Biochemist: This site on protein TonB offers a small nonpolar patch on a helix, flanked by charged side chains and a strand. A nanobody has to cover the patch without leaving the polar groups around it stripped of water and unpaired.

The target sequence is: MKTILKISAVFSIMALTASPSFADDWLSNVKRTIASKQTYPRTAQMRGEEGTVKVKVYVSTSGKVEKAELIGSSGSNTLDKEAIALVSRVGSLPAPPAGTNSVVLPLTWKLL

The starting nanobody is: EVQLVESGGGVVQPGGSLRLSCAASGFTSRDTIFEWVRQAPGKGPEWVSSIFVVGGATLYADSVKGRFTISRDNSKNTLYLQMNSLRPEDTALYYCARGDFLDDFDDEENFDYSSQGTLVTVSS

Computed backbone of the complex, before any changes:
């Protein structure tokens, strides 16, 4: 049994200050939701491929994922594909703040 | 069970164009991505292009960017590959595939490929 730990989920939560900010809370919840379904594609892992994919995610007022656009390549076709698949696999994000219909997410794969 | 039937291959001169089609039946809500993959004689499979069900995002291998266009017609459950400016290096058996990325297994394990392939030969 081979266990490859996916410990490198870099969860950079900046501490919120005294002012409530719905947008900051929402982005943190979005990142947590995405991270819960993020996996390392086996072929990318075996080839030692790493990088950050920037994805623009369009969301409905209820948080349903309507569209995902690749706006920044990782340099790996496999990771670029997985980034879009991951957002699609999540399917629904927390409901966004009023007036928000998209978000740009940097999705990172890094080997330990 | 999804069935994938591809067509449109043939013999064409360098610089020519072909349009491949792939008819899908038994489409389910689990399908998240459709792809074209090719296998040249004596080589392993090479990913060519993908299109996602949600939002229609497209991705291309560097070797085909700017020359090939993947598209879908949702009303007919048909996947297309428009191939322009064909080169001898594009000679291969072309397969279409559907993928289910709902699990975190190996990305290769989540694909069903067409069984026959459609042959594209680019030669003088």
């Amino acid at each position: 049994m081979k266990t490859i730990l996916k410990i490198s989920a870099v969860f950079s939560i900046m501490a919120l200050t005294a002012s409530p900010s719905f947008a900051d809370d929402w982005l943190s919840n979005v990142k947590r939701t995405i991270a819960s379904k993020q996996t390392y594609p086996r072929t990318a892992q075996m080839r030692g491929e790493e990088g950050t994919v920037k994805v623009k995610v369009y969301v409905s007022t209820s948080g349903k994922v309507e569209k995902a656009e690749l706006i920044g390549s990782s340099g790996s076709n496999t990771l670029d594909k997985e980034a879009i698949a991951l957002v699609s696999r999540v399917g629904s994000l927390p409901a966004p703040p009023a007036g928000t219909n998209s978000v740009v997410l940097p999705l990172t794969w890094k080997l330990l | 069970e999804v069935q994938l039937v591809e067509s449109g291959g043939g013999v064409v001169q360098p610089g020519g164009s072909l349009r491949l089609s792939c008819a899908a039946s038994g489409f389910t809500s689990r399908d998240t991505i459709f792809e074209w993959v090719r296998q040249a004689p004596g080589k392993g499979p090479e990913w060519v292009s993908s299109i996602f069900v949600v939002g229609g995002a497209t991705l291309y291998a560097d070797s085909v960017k700017g020359r090939f266009t993947i598209s879908r017609d949702n009303s007919k459950n048909t996947l297309y590959l428009q191939m322009n400016s064909l080169r001898p290096e594009d000679t291969a058996l072309y397969y279409c595939a559907r993928g289910d990325f709902l699990d975190d297994f190996d990305d290769e394990e989540n694909f069903d490929y067409s069984s026959q392939g459609t042959l594209v030969t680019v030669s003088s």

How do they meet?

Structural biologist: All the structures and outcomes here come from computation, not measurement. Numbering is sequential along each chain, with no antibody scheme. The binder's Glu35 forms a salt bridge with target Lys81, and its Trp47, Phe52 and Leu59 surround that lysine. Binder Phe101 rests on target Ala85 and makes a backbone hydrogen bond to Arg89, while binder Asp107 hydrogen-bonds to target Thr43.

Biochemist: Every substitution I name is in the binder. What does Phe52 to Met do?

Structural biologist: The ring lies against target Lys81, Ile84 and Ala85. The mutant ranks far lower than the start, which remains our reference, meaning the best design so far. No reliable pose emerges. A flexible chain probably cannot replace that broad face against the helix.

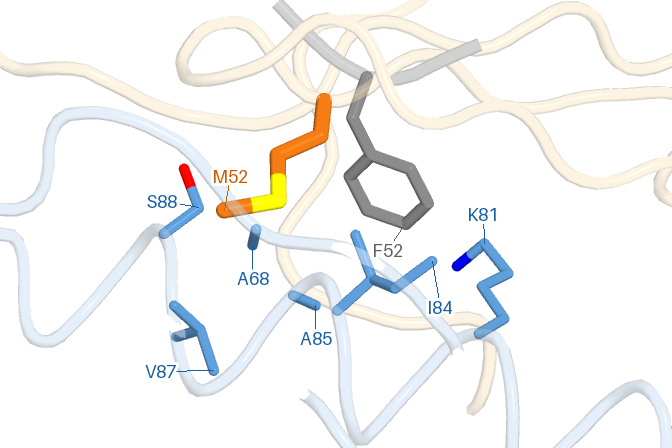
Phe52 to Met near target Lys81, Ile84 and Ala85, with the old side chain gray, the new one orange and target residues blue. Throughout, dashed lines are the polar contacts of just the one model drawn; the text follows the consensus of the predictions, so the two can differ.

Biochemist: And Leu59 to Trp?

Structural biologist: Leucine fits against target Leu70 and Lys81. Tryptophan is predicted to be very harmful, and the binder cannot be placed with confidence. The indole may be too bulky for this space.

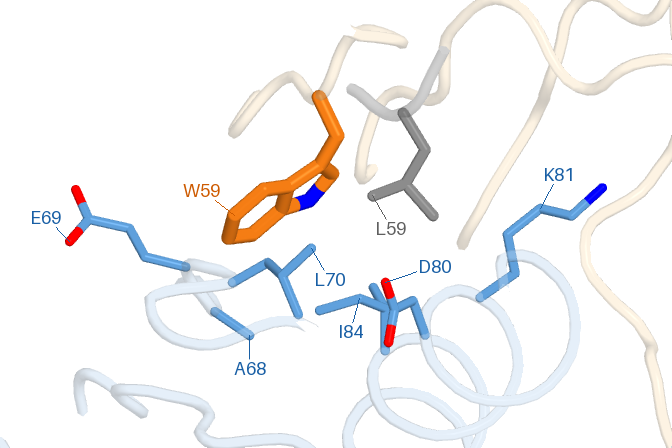
Leu59 to Trp beside target Leu70, Asp80 and Lys81.

Biochemist: What about Ala57 to Gly with Glu109 to Asp?

Structural biologist: Ala57 grazes target Ala68 and Ile84, while Glu109 has no lasting contact. The pair ranks far lower, with no dependable pose. Losing a methyl group and loosening the backbone could matter, but the two effects cannot be separated.

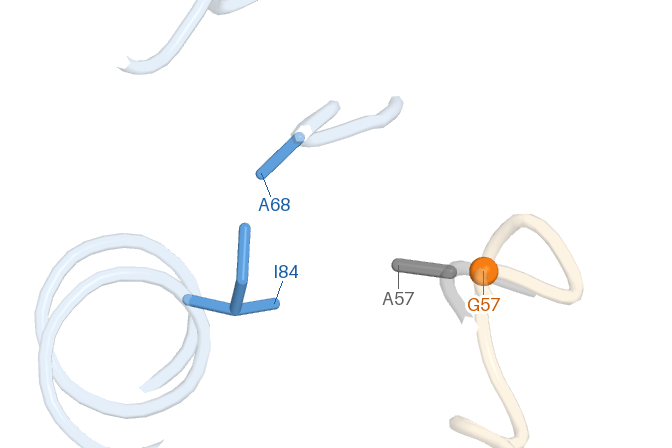
Ala57 to Gly beside target Ala68 and Ile84.

Biochemist: How does Ser50 to Tyr fare?

Structural biologist: The serine just reaches target Lys81. Predicted affinity is much lower, and the placement is uncertain. A large ring would plausibly crowd the binder residues gathered around that lysine.

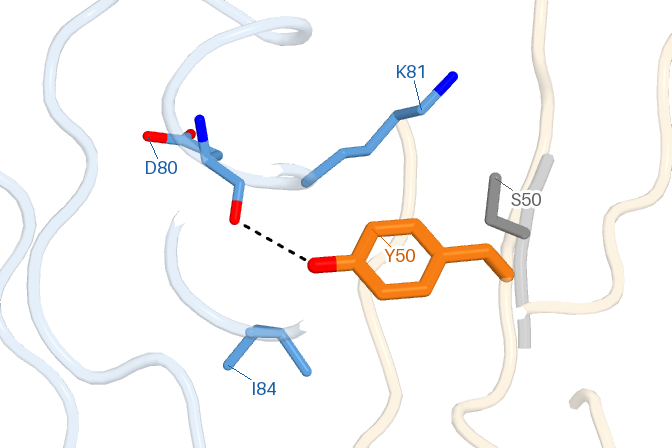
Ser50 to Tyr near target Asp80, Lys81 and Ile84.

Biochemist: What happens with Asp104 to Pro?

Structural biologist: The aspartate has no persistent partner on TonB. This mutant ranks higher and becomes the reference. Proline brushes target Thr39, Pro41, Arg42, Glu82 and Arg89, while binder Leu59 gains target Asp80 and binder Phe101 gains Glu82. Proline restricts the backbone, so it may steady the loop. Removing a negative charge near target Glu82 could also help.

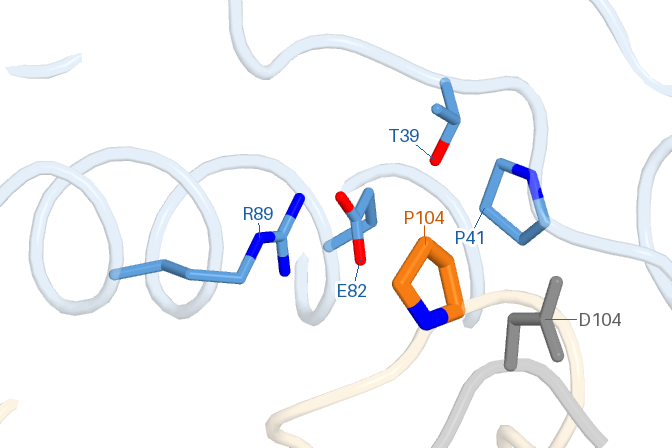
Asp104 to Pro near target Thr39, Pro41, Glu82 and Arg89, with the old binder laid onto the new pose.

Biochemist: With Pro104 kept, what about Ala57 to Thr?

Structural biologist: Alanine now sits against target Ile84. Threonine ranks far higher and is carried forward. It keeps that contact and adds a hydrogen bond to the backbone of target Ala68, so it probably suits the border between nonpolar helix surface and polar strand. Binder Trp47 gains packing on target Lys81, Phe101 trades target Lys81 and Glu82 for Arg89, and Leu59 releases target Asp80.

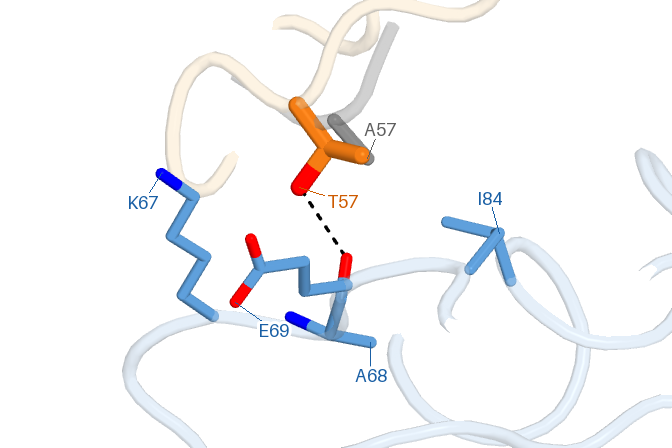
Ala57 to Thr beside target Lys67, Ala68 and Ile84.

Biochemist: And Thr57 to Ile?

Structural biologist: Threonine links the target's Ala68 backbone and Ile84. Isoleucine is predicted to be very harmful, leaving no trustworthy pose. Both side chains branch at the beta carbon, but isoleucine is larger and has no hydroxyl, which suggests that size, the hydrogen bond or both matter.

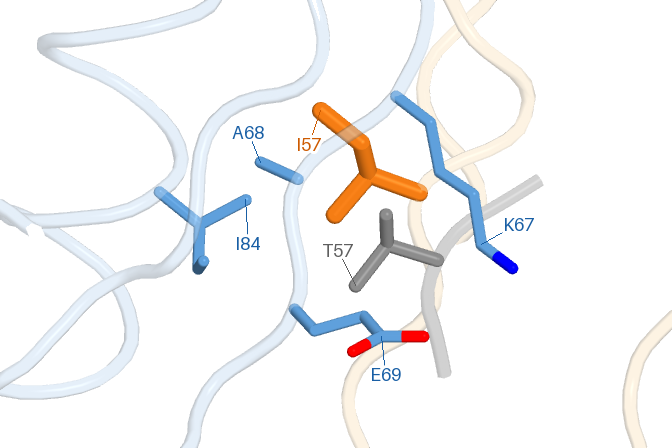
Thr57 to Ile beside target Ala68, Glu69 and Ile84.

Biochemist: Suppose we pair Gly55 to Ala with Asp106 to Gly?

Structural biologist: Gly55 skims target Glu66 and Lys67, and Asp106 hydrogen-bonds to target Thr43. The mutant ranks lower. The pose shifts, and Ala55 makes a backbone-to-backbone hydrogen bond with target Ala68, but Gly106 holds nothing steadily and binder Phe101 loses its packing on target Arg89. The losses may outweigh the new bond, though either substitution could be responsible.

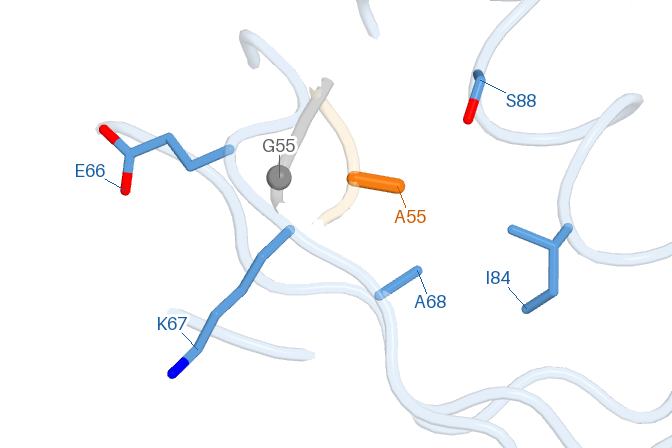
Gly55 to Ala near target Glu66, Lys67 and Ala68.

Biochemist: What of Phe105 to Met with Glu108 to Ala?

Structural biologist: Phe105 only brushes target Arg42, and Glu108 has no regular partner. Predicted affinity is higher, so both substitutions enter the reference. Met105 settles against target Lys81, Glu82 and Ala85, with a backbone hydrogen bond to Glu82, and binder Asp106 gains packing on target Arg42. Ala108 stays unengaged. The contacts point toward methionine, but this pair alone cannot assign the credit.

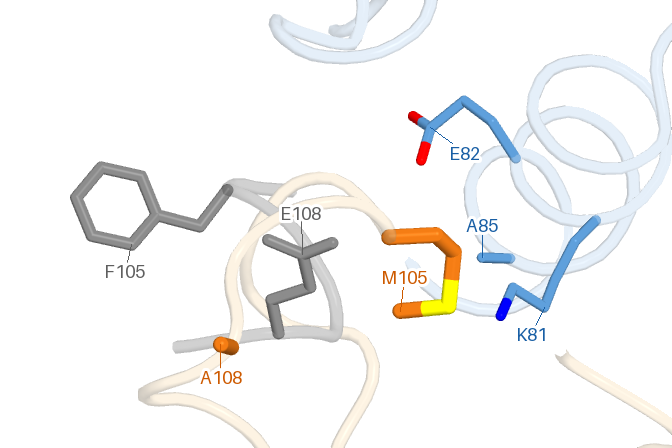
Phe105 to Met and Glu108 to Ala with target Lys81, Glu82 and Ala85, the old binder laid onto the new pose.

Biochemist: How about Leu59 to Ile with Pro104 to Tyr?

Structural biologist: Leu59 spans target Leu70, Lys81 and Ile84, while Pro104 lightly meets target Thr39, Pro41, Glu82 and Arg89. This mutant ranks far lower. Ile59 keeps only Lys81. Tyr104 lands on target Lys81 and Ala85, and binder Met105 loses its hold on Lys81 and Glu82. Gains elsewhere, including a salt bridge from binder Asp107 to target Arg47, do not compensate. Isoleucine may fit poorly, and tyrosine may compete with methionine.

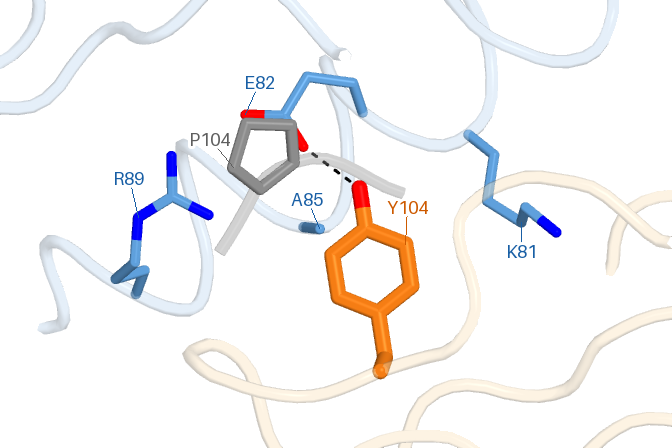
Pro104 to Tyr near target Lys81, Glu82 and Ala85, with the old binder laid onto the new pose.

Biochemist: And Pro104 to Gln alone?

Structural biologist: Proline has only those light contacts, yet the mutant ranks lower. Glutamine finds no stable partner. Binder Val54 gains target Val65, but Phe101 loses packing on target Ser88 and Arg89, and Met105 loses its bond to target Glu82. That fits the idea that proline positions its neighbors.

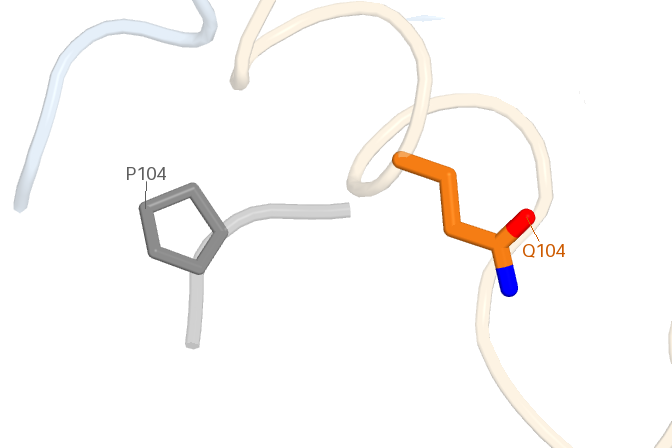
Pro104 to Gln, with the old binder laid onto the new pose and no target residue close enough to draw.

Biochemist: What does Ser50 to Gln give?

Structural biologist: Serine still has only a glancing contact with target Lys81. Glutamine is predicted to be very harmful, and no convincing pose results. Since tyrosine behaves similarly, limited room is the likeliest explanation.

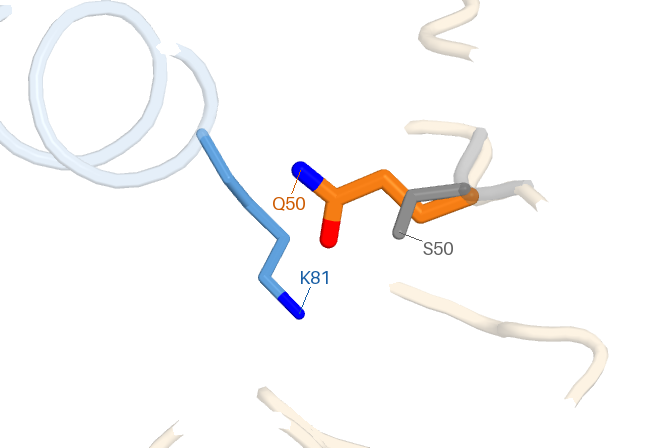
Ser50 to Gln beside target Lys81, with the mutant laid onto the earlier design's pose.

Biochemist: And Asp106 to Gln?

Structural biologist: Aspartate nestles against target Pro41, Arg42 and Thr43, hydrogen-bonding to the backbone of the latter two. Predicted affinity is lower. Gln106 keeps no steady contact, and binder Met105 loses target Ala85 and its bond to Glu82. A short carboxylate suits the exposed backbone NH groups at the start of a helix, probably better than a longer, neutral amide does.

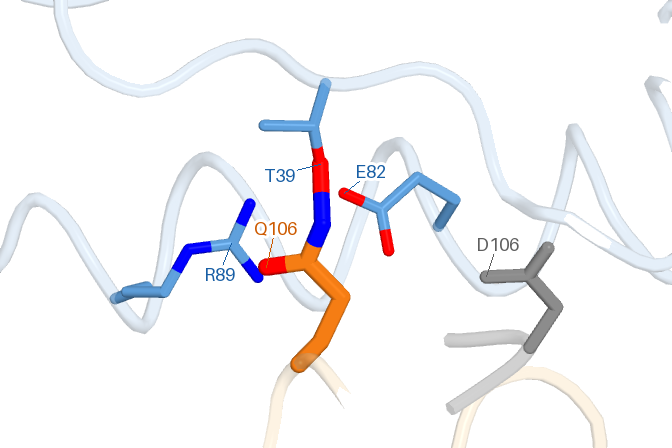
Asp106 to Gln with target Thr39, Glu82 and Arg89, the old binder laid onto the new pose.

Biochemist: What about Leu59 to Gly with Asp103 to Thr?

Structural biologist: Leu59 covers target Leu70, Lys81 and Ile84, whereas Asp103 merely grazes target Arg89. The pair ranks far lower and cannot be placed reliably. Removing leucine's nonpolar surface is the likelier cause, although that substitution is not isolated.

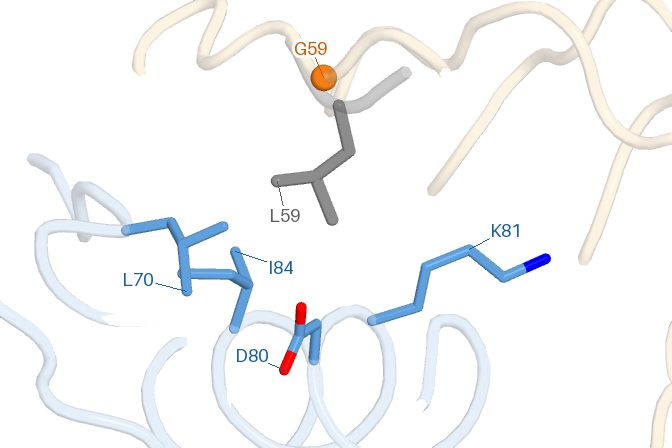
Leu59 to Gly beside target Leu70, Lys81 and Ile84.

Biochemist: How does Ile33 to Asp do alongside Pro104 to Tyr?

Structural biologist: Ile33 just reaches target Lys81, and Pro104 skims target Thr39, Pro41, Glu82 and Arg89. The combination is predicted to be harmful. In a shifted pose, Asp33 brushes target Ala85 and Ser88, while Tyr104 hydrogen-bonds to target Thr39 and Glu82 and leans on Pro41. Binder Val54 and Asp103 also gain contacts. However, Leu59 loses target Ile84, and Phe101 loses target Ala85 and Ser88. Contacts at the rim seem a poor exchange for that central packing.

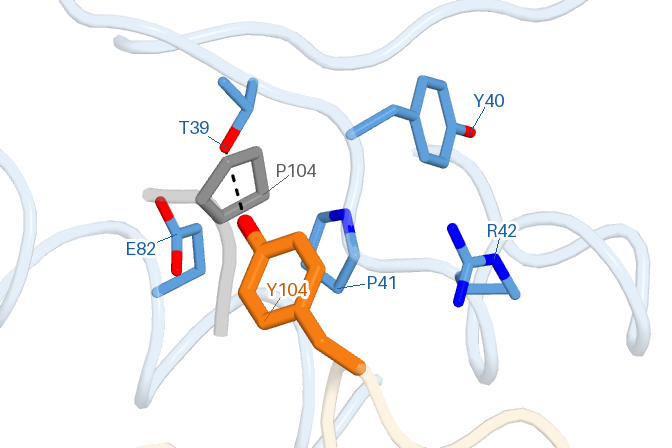
Pro104 to Tyr near target Thr39, Pro41 and Glu82, with the old binder laid onto the new pose.

Biochemist: And Leu102 to Val with Asp103 to Asn?

Structural biologist: Both original residues lightly touch target Arg89. The mutant ranks lower. Neither replacement keeps a lasting contact, and binder Leu59 loses target Ile84. Removing a negative charge near arginine might contribute, but the contacts explain little here.

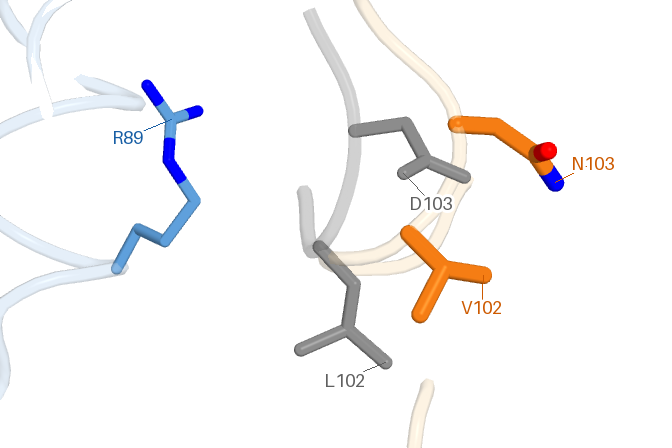
Leu102 to Val and Asp103 to Asn beside target Arg89.

Biochemist: What if we change Met105 to Phe, keeping Ala108?

Structural biologist: Methionine lies across target Lys81, Glu82 and Ala85, with its backbone bond to Glu82. Predicted affinity is far lower. Phenylalanine retains only Lys81. Binder Phe101 loses target Ala85 and its bond to Arg89, and Asp106 loses packing on target Arg42. This isolates methionine's contribution. Its flexible chain probably follows the helix surface where a rigid ring cannot.

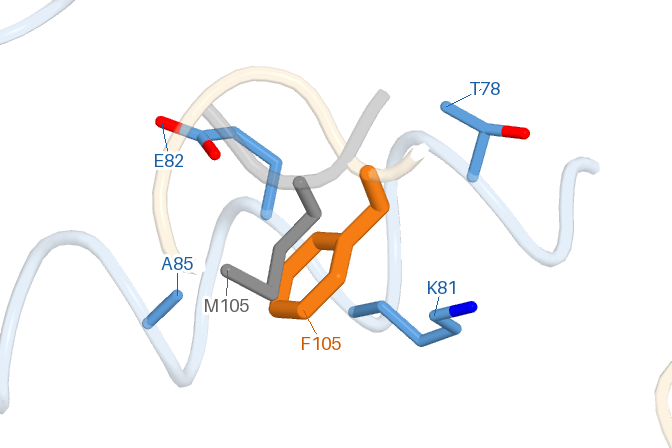
Met105 to Phe beside target Lys81, Glu82 and Ala85.

Biochemist: How does Thr57 to Arg fare?

Structural biologist: Threonine bonds to the target's Ala68 backbone and rests on Ile84. Arginine ranks far lower, with no credible pose. It can donate hydrogen bonds, but is presumably much too long for this gap.

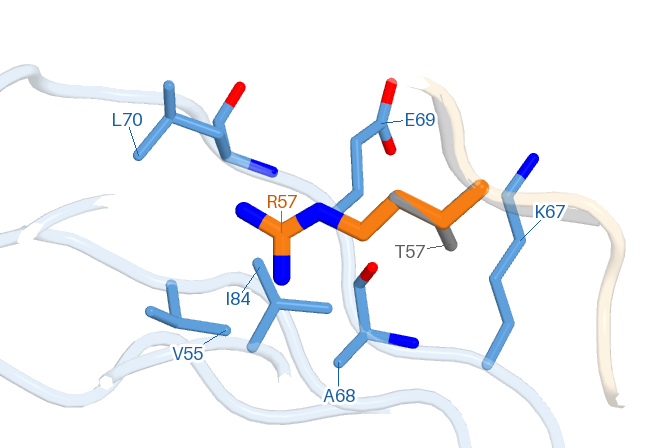
Thr57 to Arg near target Ala68, Leu70 and Ile84, with the mutant laid onto the earlier design's pose.

Biochemist: And Val54 to Trp with Asp106 to Glu?

Structural biologist: Val54 grazes target Val65, Glu66, Lys67 and Ser88, while Asp106 holds target Pro41 through Thr43. Together they are predicted to be very harmful. Trp54 presses against valine's former neighbors plus target Ala68 and Val87, but Glu106 has no steady partner, and binder Phe101 loses packing on target Arg89. Glutamate may be too long despite keeping the charge, though tryptophan could share the blame.

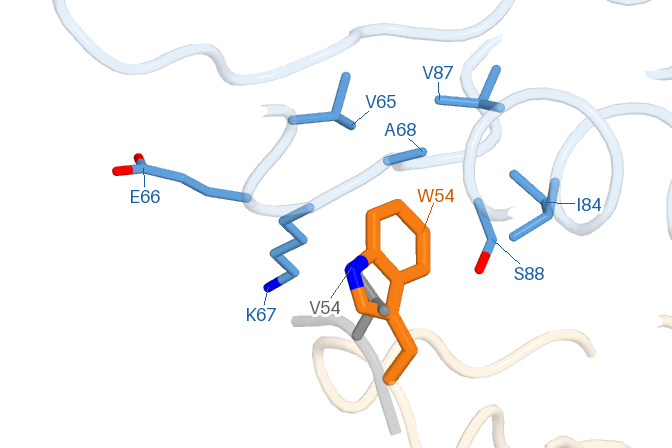
Val54 to Trp near target Val65, Glu66, Lys67 and Ser88.

Biochemist: Which design ranks highest overall?

Structural biologist: The one carrying Ala57 to Thr, Asp104 to Pro, Phe105 to Met and Glu108 to Ala. It ranks far higher than the start, and its interface is predicted with confidence.

Its sequence is: EVQLVESGGGVVQPGGSLRLSCAASGFTSRDTIFEWVRQAPGKGPEWVSSIFVVGGTTLYADSVKGRFTISRDNSKNTLYLQMNSLRPEDTALYYCARGDFLDPMDDAENFDYSSQGTLVTVSS

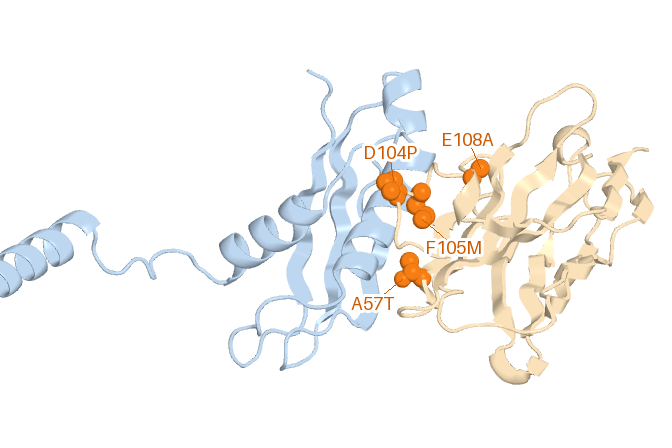
The whole final complex, with the target pale blue, the binder pale orange and side chains that differ from the start as orange spheres.

Biochemist: So what does this target want from a binder?

Structural biologist: The predictions favor close nonpolar cover of the target helix around Lys81, Ile84 and Ala85, with an aromatic ring at binder position 52, leucine at 59 and flexible methionine at 105. Binder Glu35 pairs with the lysine's charge, and Trp47 and Phe101 extend the packing, though none of these three is varied.

On either side, they favor short polar groups that meet the target's backbone: binder Thr57 for Ala68, and binder Asp106 for Arg42 and Thr43. Binder Gly55 adds a backbone bond to target Glu66, and Pro104 appears to organize its loop.

They disfavor bulky residues at 50 and 57, reshaping Leu59, lengthening Asp106, and gaining contacts at the rim at the expense of packing on the central helix.